Designing a minibinder against a bacterial thioesterase

The target, a bacterial thioesterase: MFRVTIAVRADDLDPNGHVRGPAYLAYADHARWVCVRAAGIDPADLAARRIGPVNLETTVRFHRELVPGSEVSVSCEFRYSEGKTSRVEQEFRTPDGTLVASVSSVSGLLDLDRRRLLPGPGAYWQELAARPELLGLAPKTT

The starting binder, 75 residues long: DLRITLEVPGASPDEYDGEEFMERAKELVLEALGEPTDAFEVTFTERFEVDEDGNLNDADGNPLPATLRVTIERR

Predicted starting complex, target first:
């Protein structure tokens, strides 16, 4: 399971000293991109093809507060369907394994010129990635 | 036991800040309850509509509406 470690920043705290809700969205987005890059997908390759991921639905569950100076580990689990969307399930855990938040995302792959979702986003990721197994796809032969 | 849901269907994506709404709605409801925030689980959902052809905008070029929802539930 791919994980990204993020150090909680002081700028992300609410007046009570706890991590703000929007910060979890930013951490989740960062972790997804780190995973995509680790799979070998360069944003320049997406730009050259005039396609880009778009988030269509986001659900955040806040389970426990994070304290200042904490680290959090964010997992990314990618799931695909036959349609135009895919899902990413992300869990935020402290080093002791405590689940502090979770994010469920539904996304598509946008044709940037037409502003329309492309079918079968998994096929695009499979083609572009050097290591598609990091995105929950079949490994490449070679 | 206690479950509070605030939902705004048909919100215009051009007219609000979803992250600000999430944080502000959570703060106002929890403050009104007068209990520690860790006594509750908070769920936020933001969903953007897509038409059957995969378009994100309507025929006039305006974004399709969004639905915002905050649920606060005692642990």
């Amino acid at each position: 399971m791919f994980r990204v470690t993020i150090a909680v920043r002081a700028d992300d705290l609410d007046p009570n000293g706890h991590v703000r809700g929007p910060a979890y969205l930013a951490y989740a987005d960062h972790a997804r991109w780190v995973c995509v890059r680790a799979a070998g997908i360069d944003p320049a390759d997406l730009a050259a093809r005039r396609i880009g991921p778009v988030n269509l639905e986001t659900t955040v569950r806040f389970h426990r507060e994070l304290v200042p100076g904490s680290e959090v580990s964010v997992s990314c689990e990618f799931r695909y369907s036959e349609g135009k969307t895919s899902r990413v399930e992300q869990e935020f855990r402290t080093p002791d394994g405590t689940l502090v938040a979770s994010v469920s995302s539904v996304s598509g792959l946008l044709d940037l010129d037409r502003r329309r979702l492309l079918p079968g986003p998994g096929a695009y990721w499979q083609e572009l990635a050097a290591r598609p197994e990091l995105l929950g796809l079949a490994p490449k032969t070679t | 036991d206690l479950r509070i849901t605030l939902e705004v269907p048909g919100a215009s994506p051009d007219e609000y800040d979803g992250e600000e709404f999430m944080e502000r709605a959570k703060e106002l409801v929890l403050e009104a309850l007068g209990e520690p925030t860790d006594a509750f689980e908070v769920t936020f959902t933001e969903r953007f509509e897509v038409d059957e052809d995969g378009n994100l905008n309507d025929a006039d070029g305006n974004p399709l509406p969004a639905t915002l929802r905050v649920t606060i539930e005692r642990r």

The site centres on a target strand, L56 to F62, which pairs backbone to backbone with the binder's second strand. The binder's first helix lies against target G21, P22 and L25, and a binder loop reaches target K84, L110, R116 and L117. All structures and binding effects here come from a prediction model, not from laboratory measurement. Each design is made from the best so far, called the parent. Residues belong to the binder unless marked as the target's.

1. What does M22A/K26R do in the first helix? Result: It is predicted to impair binding. M22 rests against target G21, P22, L25 and F62, whereas alanine only grazes target P22. R26 forms salt bridges with target D14 and E65, but these apparently cannot make up for the lost nonpolar packing.

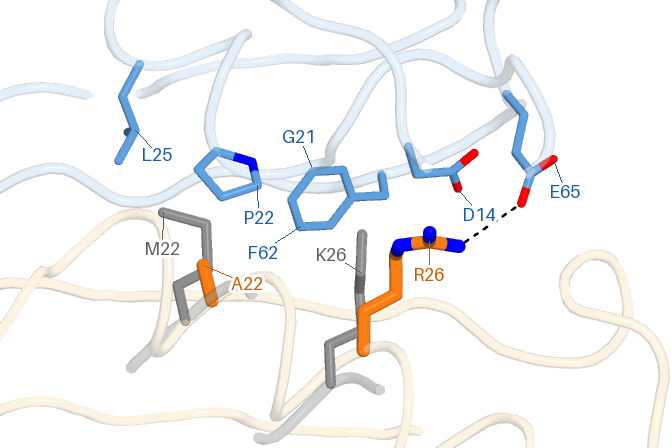
M22A/K26R near target D14, G21, P22, L25, F62 and E65, with old side chains gray, new ones orange and target residues blue. Each close-up shows one of several predicted models, with close polar atoms joined by dashes; the text counts only contacts that most of the models share.

2. How does E19K/F44P/R47Y fare? Result: The design is far less likely to bind, by the model. In the parent, E19 touches target P22 and L25, F44 pairs with target V60, and R47 meets target E57. The variant cannot be placed reliably. Proline is a plausible cause, since it lacks the backbone NH used in strand pairing, but its effect is not isolated.

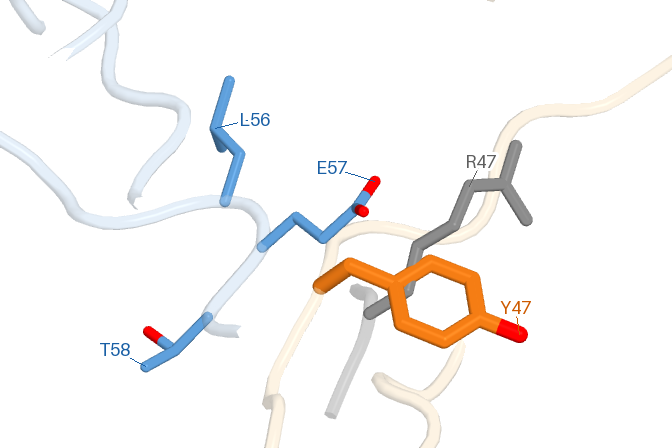
R47Y laid onto the earlier design's pose, beside target L56, E57 and T58.

3. What happens with R47L/L56Y? Result: The modelled interaction gets much weaker. Leucine removes a positive charge beside target E57, and tyrosine puts a larger ring where binder L56 meets target L110. Either could be costly, but the model finds no dependable arrangement from which to judge.

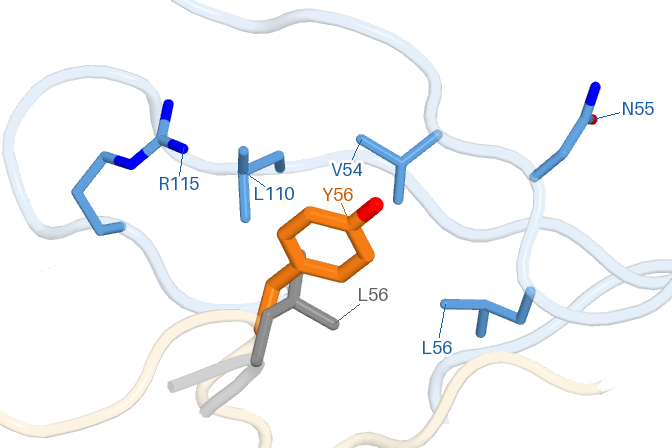
Binder L56Y among target V54, N55, L56, L110 and R115.

4. What should we expect of R47L/G54W/N55W? Result: This is a far poorer predicted binder. The parent's G54 pairs with the backbone of target L117, and its N55 hydrogen-bonds to target R116; the variant's placement is uncertain. Bulky tryptophans may distort a loop that relies on glycine's flexibility, although R47L, shared with design 3, could also be responsible.

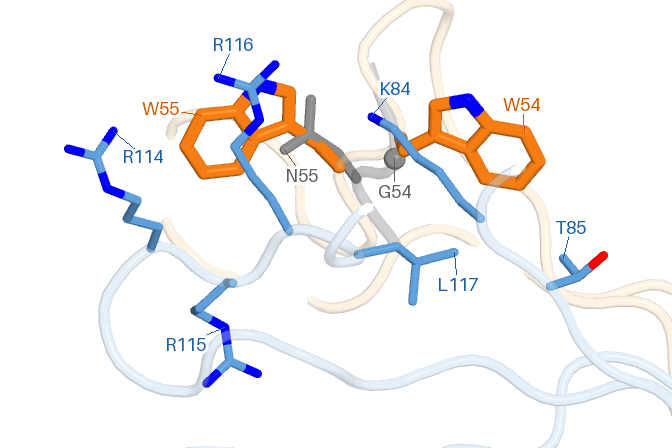
G54W/N55W near target K84, R115, R116 and L117.

5. Where does E19L/F48V leave us? Result: Predicted binding is about the same, and the parent stays. L19 touches target P22 and L25 as glutamate does, and V48 retains both backbone pairing and packing with target L56. Neither position seems to require its original side chain.

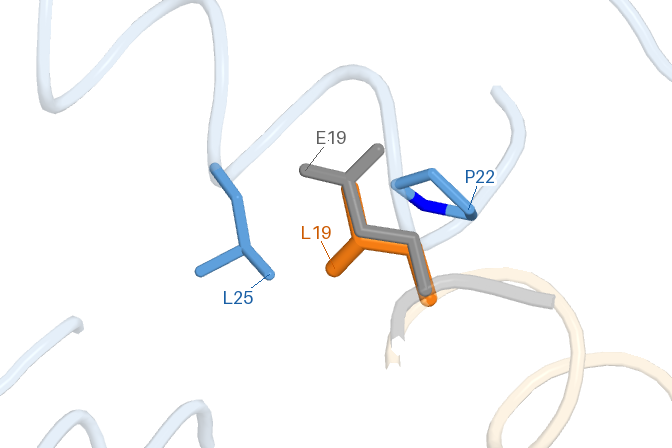
E19L beside target P22 and L25.

6. What follows from K26D/E46Y/V50T? Result: The modelled interaction is essentially unchanged, so nothing is carried forward. Y46 keeps the backbone pairing with target T58, adds a hydrogen bond to it, and lies against target L25 and T58. T50, however, largely gives up valine's contact with target L56 and L117, while position 26 stays marginal. Gains and losses may cancel.

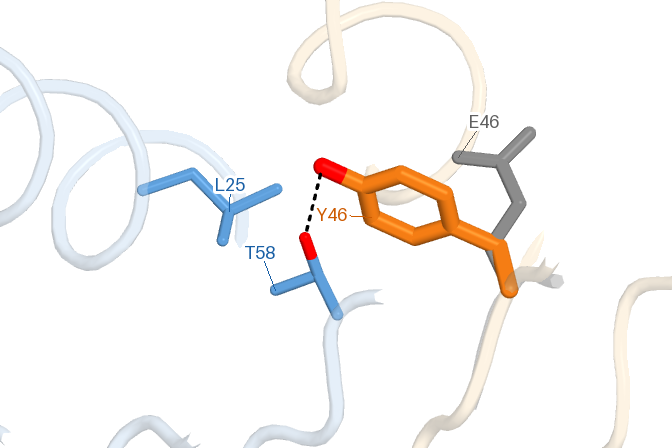
E46Y with target L25 and T58.

7. How does the model respond to Y16E/R47K? Result: The pair is predicted to improve binding and becomes the parent. Position 16 has no stable target contact before or after, and K47 lies against target E57 as arginine does. Elsewhere, F44 gains contact with target G21 and F62 as M22 withdraws from them and from target L25. These shifts do not clearly explain the gain.

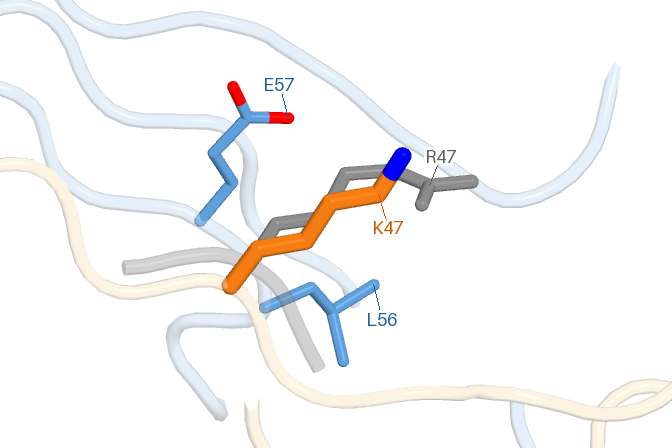
R47K beside target L56 and E57.

8. What is the effect of D17A/T37S/V42L? Result: It is predicted to weaken binding. Position 17 stays off the target, position 37 only brushes it, and L42 keeps valine's pairing and packing with target F62. F44 loses target G21 and F62, while M22 regains contacts nearby. The longer leucine may disturb its neighbours, though the substitutions cannot be separated.

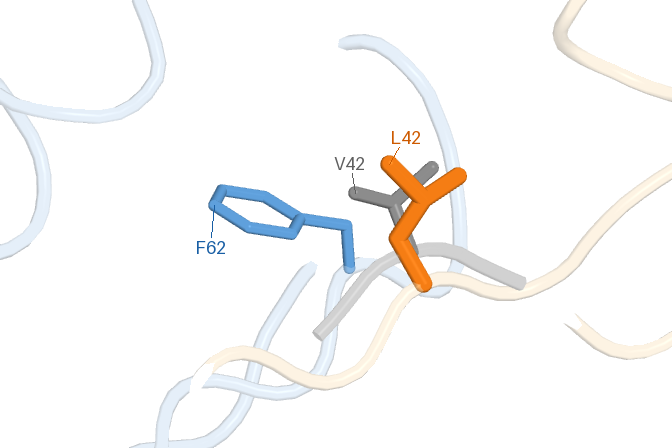
V42L against target F62.

9. What about E27D/D53E/N57H? Result: The design is about as likely to bind as the parent, by the model, and is not kept. D27 remains near the like charge of target D14. E53 loses the backbone hydrogen bond to target K84, and H57 loses a faint contact with target R115. Those loop contacts appear dispensable in this setting.

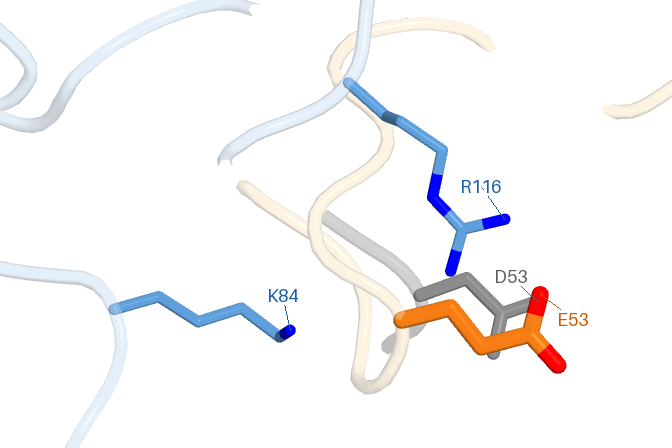
D53E near target K84 and R116.

10. How does E20I/T43E/F44W compare? Result: It is a better predicted binder and the new parent. W44 retains phenylalanine's backbone pairing and its contacts with target G21 and F62, and the larger ring also reaches target L25 and V60. Where T43 only skims the strand, E43 lies against target T59 and forms a salt bridge with target R61. These gains probably outweigh the loss of E20's salt bridge to target R20.

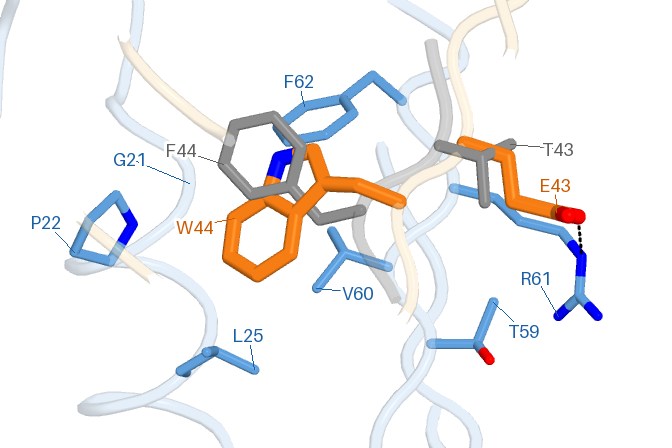
T43E/F44W with target G21, L25, T59, V60, R61 and F62.

11. What comes of E19A/N57D/T71V? Result: The modelled interaction gets stronger, and all three substitutions are carried forward. N57 hardly reaches target R115, but D57 settles against it in a salt bridge. A19 has less contact with target L25 than glutamate does, and position 71 stays away from the interface. The new charge pair is the likeliest explanation, though it is not tested alone.

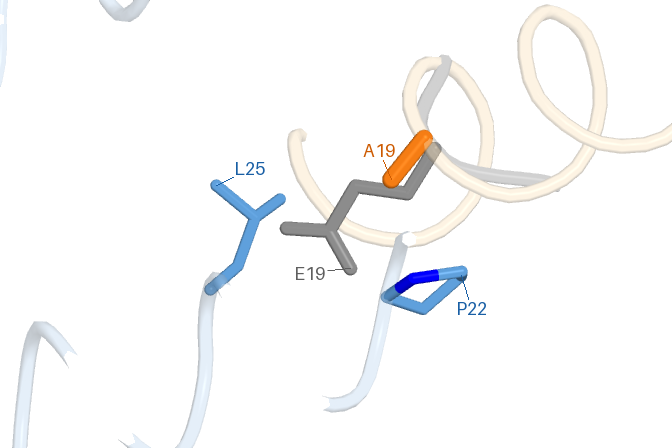
E19A beside target P22 and L25.

12. What does V42L/E46L/D53E bring? Result: It is predicted to impair binding severely. The three positions keep their backbone hydrogen bonds to target F62, T58 and K84, respectively. Elsewhere, T37 loses its hydrogen bond to target E65, W44 leaves target G21, and E23 shifts from target P22 toward target G21. Altered packing may contribute, but the contacts do not account for so large a drop.

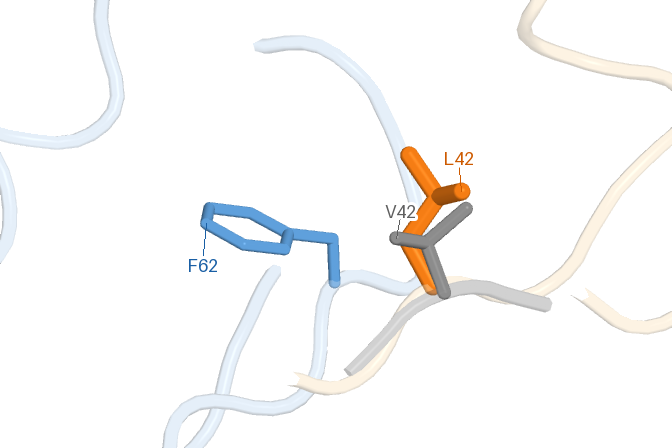
V42L next to target F62.

13. And if the substitutions are D38S/V42L/E46L? Result: The model makes this design much less likely to bind. Position 38 has no lasting target contact in either form, and both leucines preserve the strand pairing, while T37 again loses target E65. Sharing V42L/E46L with design 12 casts suspicion on that pair, and suggests that intact backbone pairing is not enough.

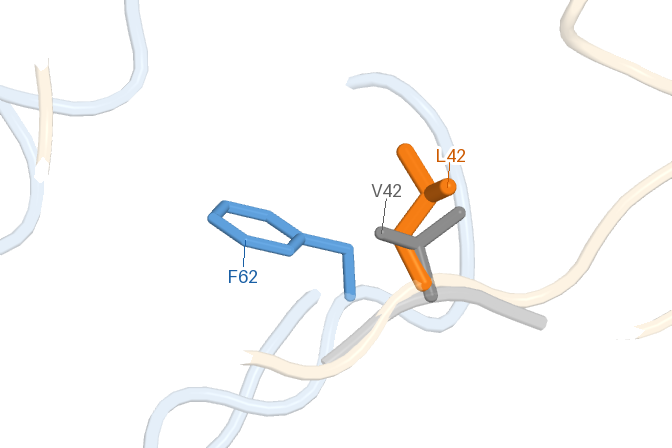
V42L and target F62.

14. How does W44F/T45S/N55I turn out? Result: It is predicted to weaken binding greatly. F44 lacks tryptophan's packing with target G21 and V60. S45 loses threonine's contact with target E57 and its hydrogen bond to target T59, and I55 trades a hydrogen bond to target R116 for contact with target L56. Losses along both strand and loop plausibly add up.

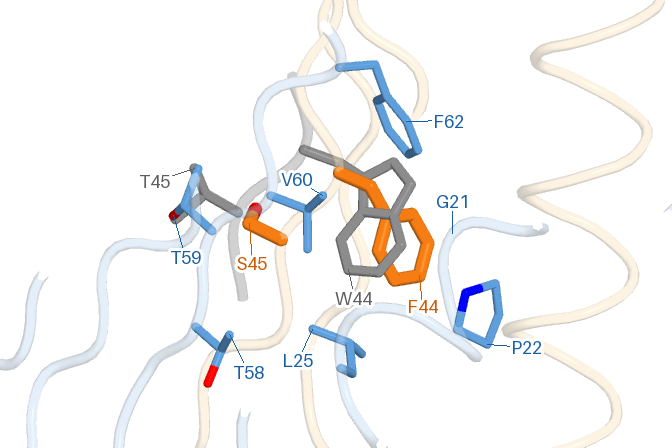
W44F/T45S with target G21, L25, T59, V60 and F62.

15. What does the model make of E43T/W44F/D57N? Result: This is a poorer predicted binder. Restoring these starting residues removes the salt bridges to target R61 and R115, along with the ring's packing against target L25 and V60. That supports our reading of designs 10 and 11 without ranking the three positions. The drop is smaller than in design 14, suggesting that T45S or N55I adds to the cost there.

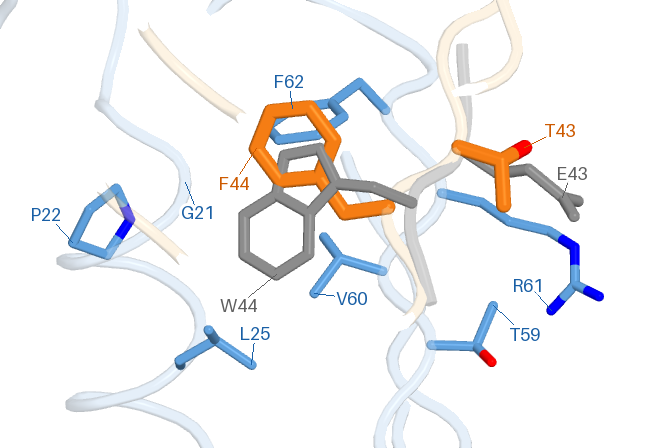
E43T/W44F with target G21, L25, T59, V60, R61 and F62.

16. Where does E23R/T45I/E46S lead? Result: The modelled interaction gets far weaker. In the parent, E23 hydrogen-bonds to the backbone of target G21, T45 hydrogen-bonds to target T59, and E46 pairs with target T58. Reversing the charge at 23 or removing the hydroxyl at 45 could disrupt this network, but no trustworthy placement of the variant is available to check.

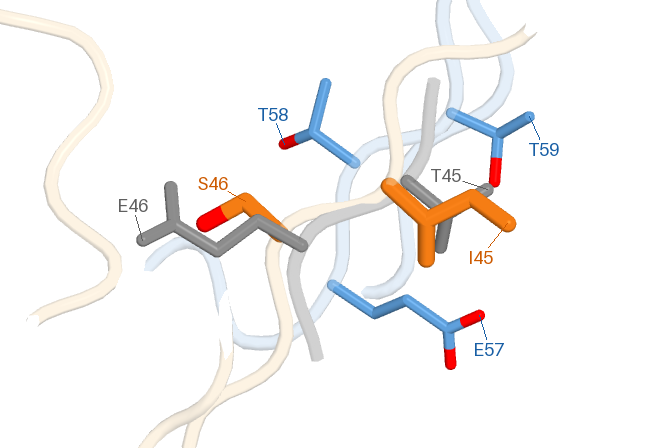
T45I/E46S beside target E57, T58 and T59.

17. What would you predict for T37A/E46L? Result: The design is less likely to bind, by the model. Alanine lacks the hydroxyl that threonine can offer target E65, and that hydrogen bond disappears. L46 keeps the backbone pairing with target T58. Either substitution may matter, since designs 12 and 13 also combine E46L with loss of this bond.

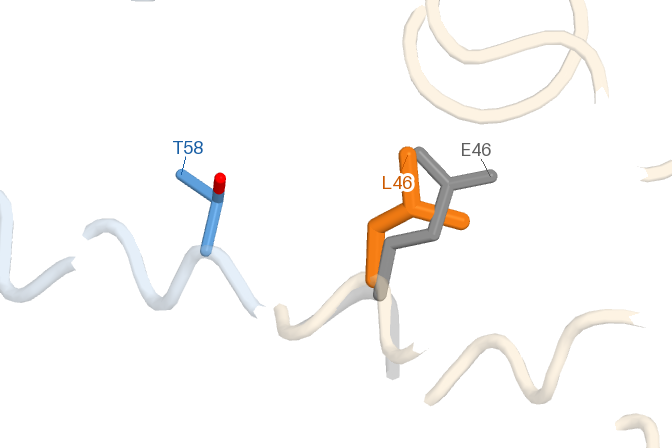
E46L against target T58.

18. How does G18A/N55R behave? Result: It is predicted to impair binding. Position 18 stays clear of the target. R55 lies against target R116 but gives up asparagine's hydrogen bond and brings a positive charge close to target R115 and R116. Repulsion may unsettle the loop, where D53 loses its bond to target K84 and binder L56 loses its hold on target R115 and L117.

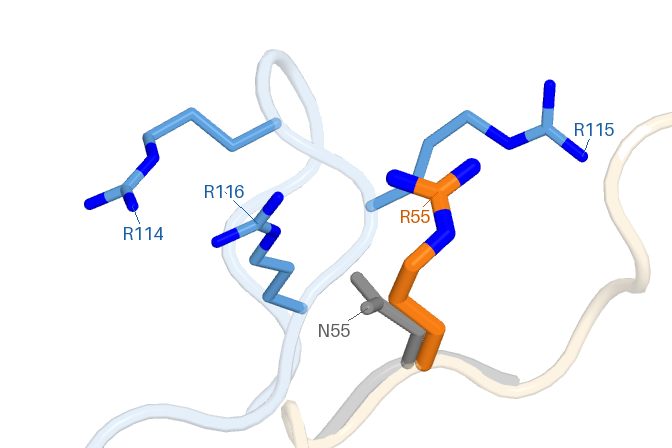
N55R near target R114, R115 and R116.

The best overall is design 11, a far better predicted binder than the start, with a confidently modelled interface. It carries Y16E/E19A/E20I/T43E/F44W/R47K/N57D/T71V.

Its sequence: DLRITLEVPGASPDEEDGAIFMERAKELVLEALGEPTDAFEVEWTEKFEVDEDGNLDDADGNPLPATLRVVIERR

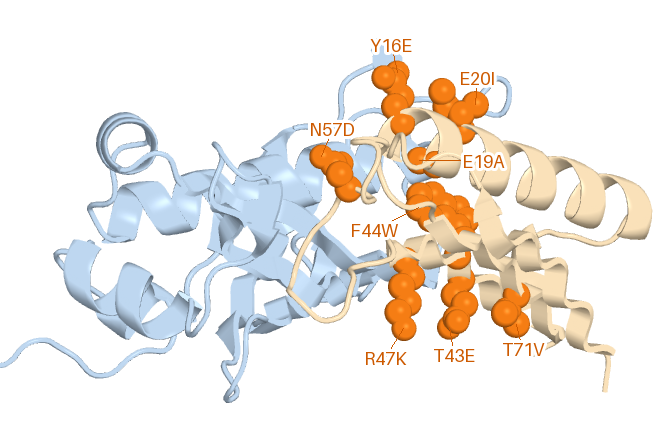
The whole final complex, with the target pale blue, the binder pale orange and side chains that differ from the start as orange spheres.

What, then, does this target want? The predictions favor a binder strand whose positions 42, 44, 46 and 48 pair with target F62, V60, T58 and L56. They favor tryptophan at 44 to cover the nonpolar patch of target G21, L25, V60 and F62, with a compact valine at 42. On the strand's other face they favor polar partners: E43 for target R61, T45 for target T59, and a basic residue at 47 beside target E57. Valine at 48 and tyrosine at 46 appear tolerated in the combinations tried.

Around the strand, the favored design keeps E23 at the backbone of target G21 and T37 near target E65. Its loop uses G54 to pair with target L117, N55 to hydrogen-bond to target R116, leucine at 56 to meet target L110, and an acidic D57 to complement target R115.

The predictions argue against proline in the paired strand, leucines at 42 and 46, especially together, and positive charge at 55. Designs that combine loss of the basic residue at 47 with bulky aromatics at 54 to 56 also fare badly. Because every design changes several residues at once, each single-position preference remains an inference.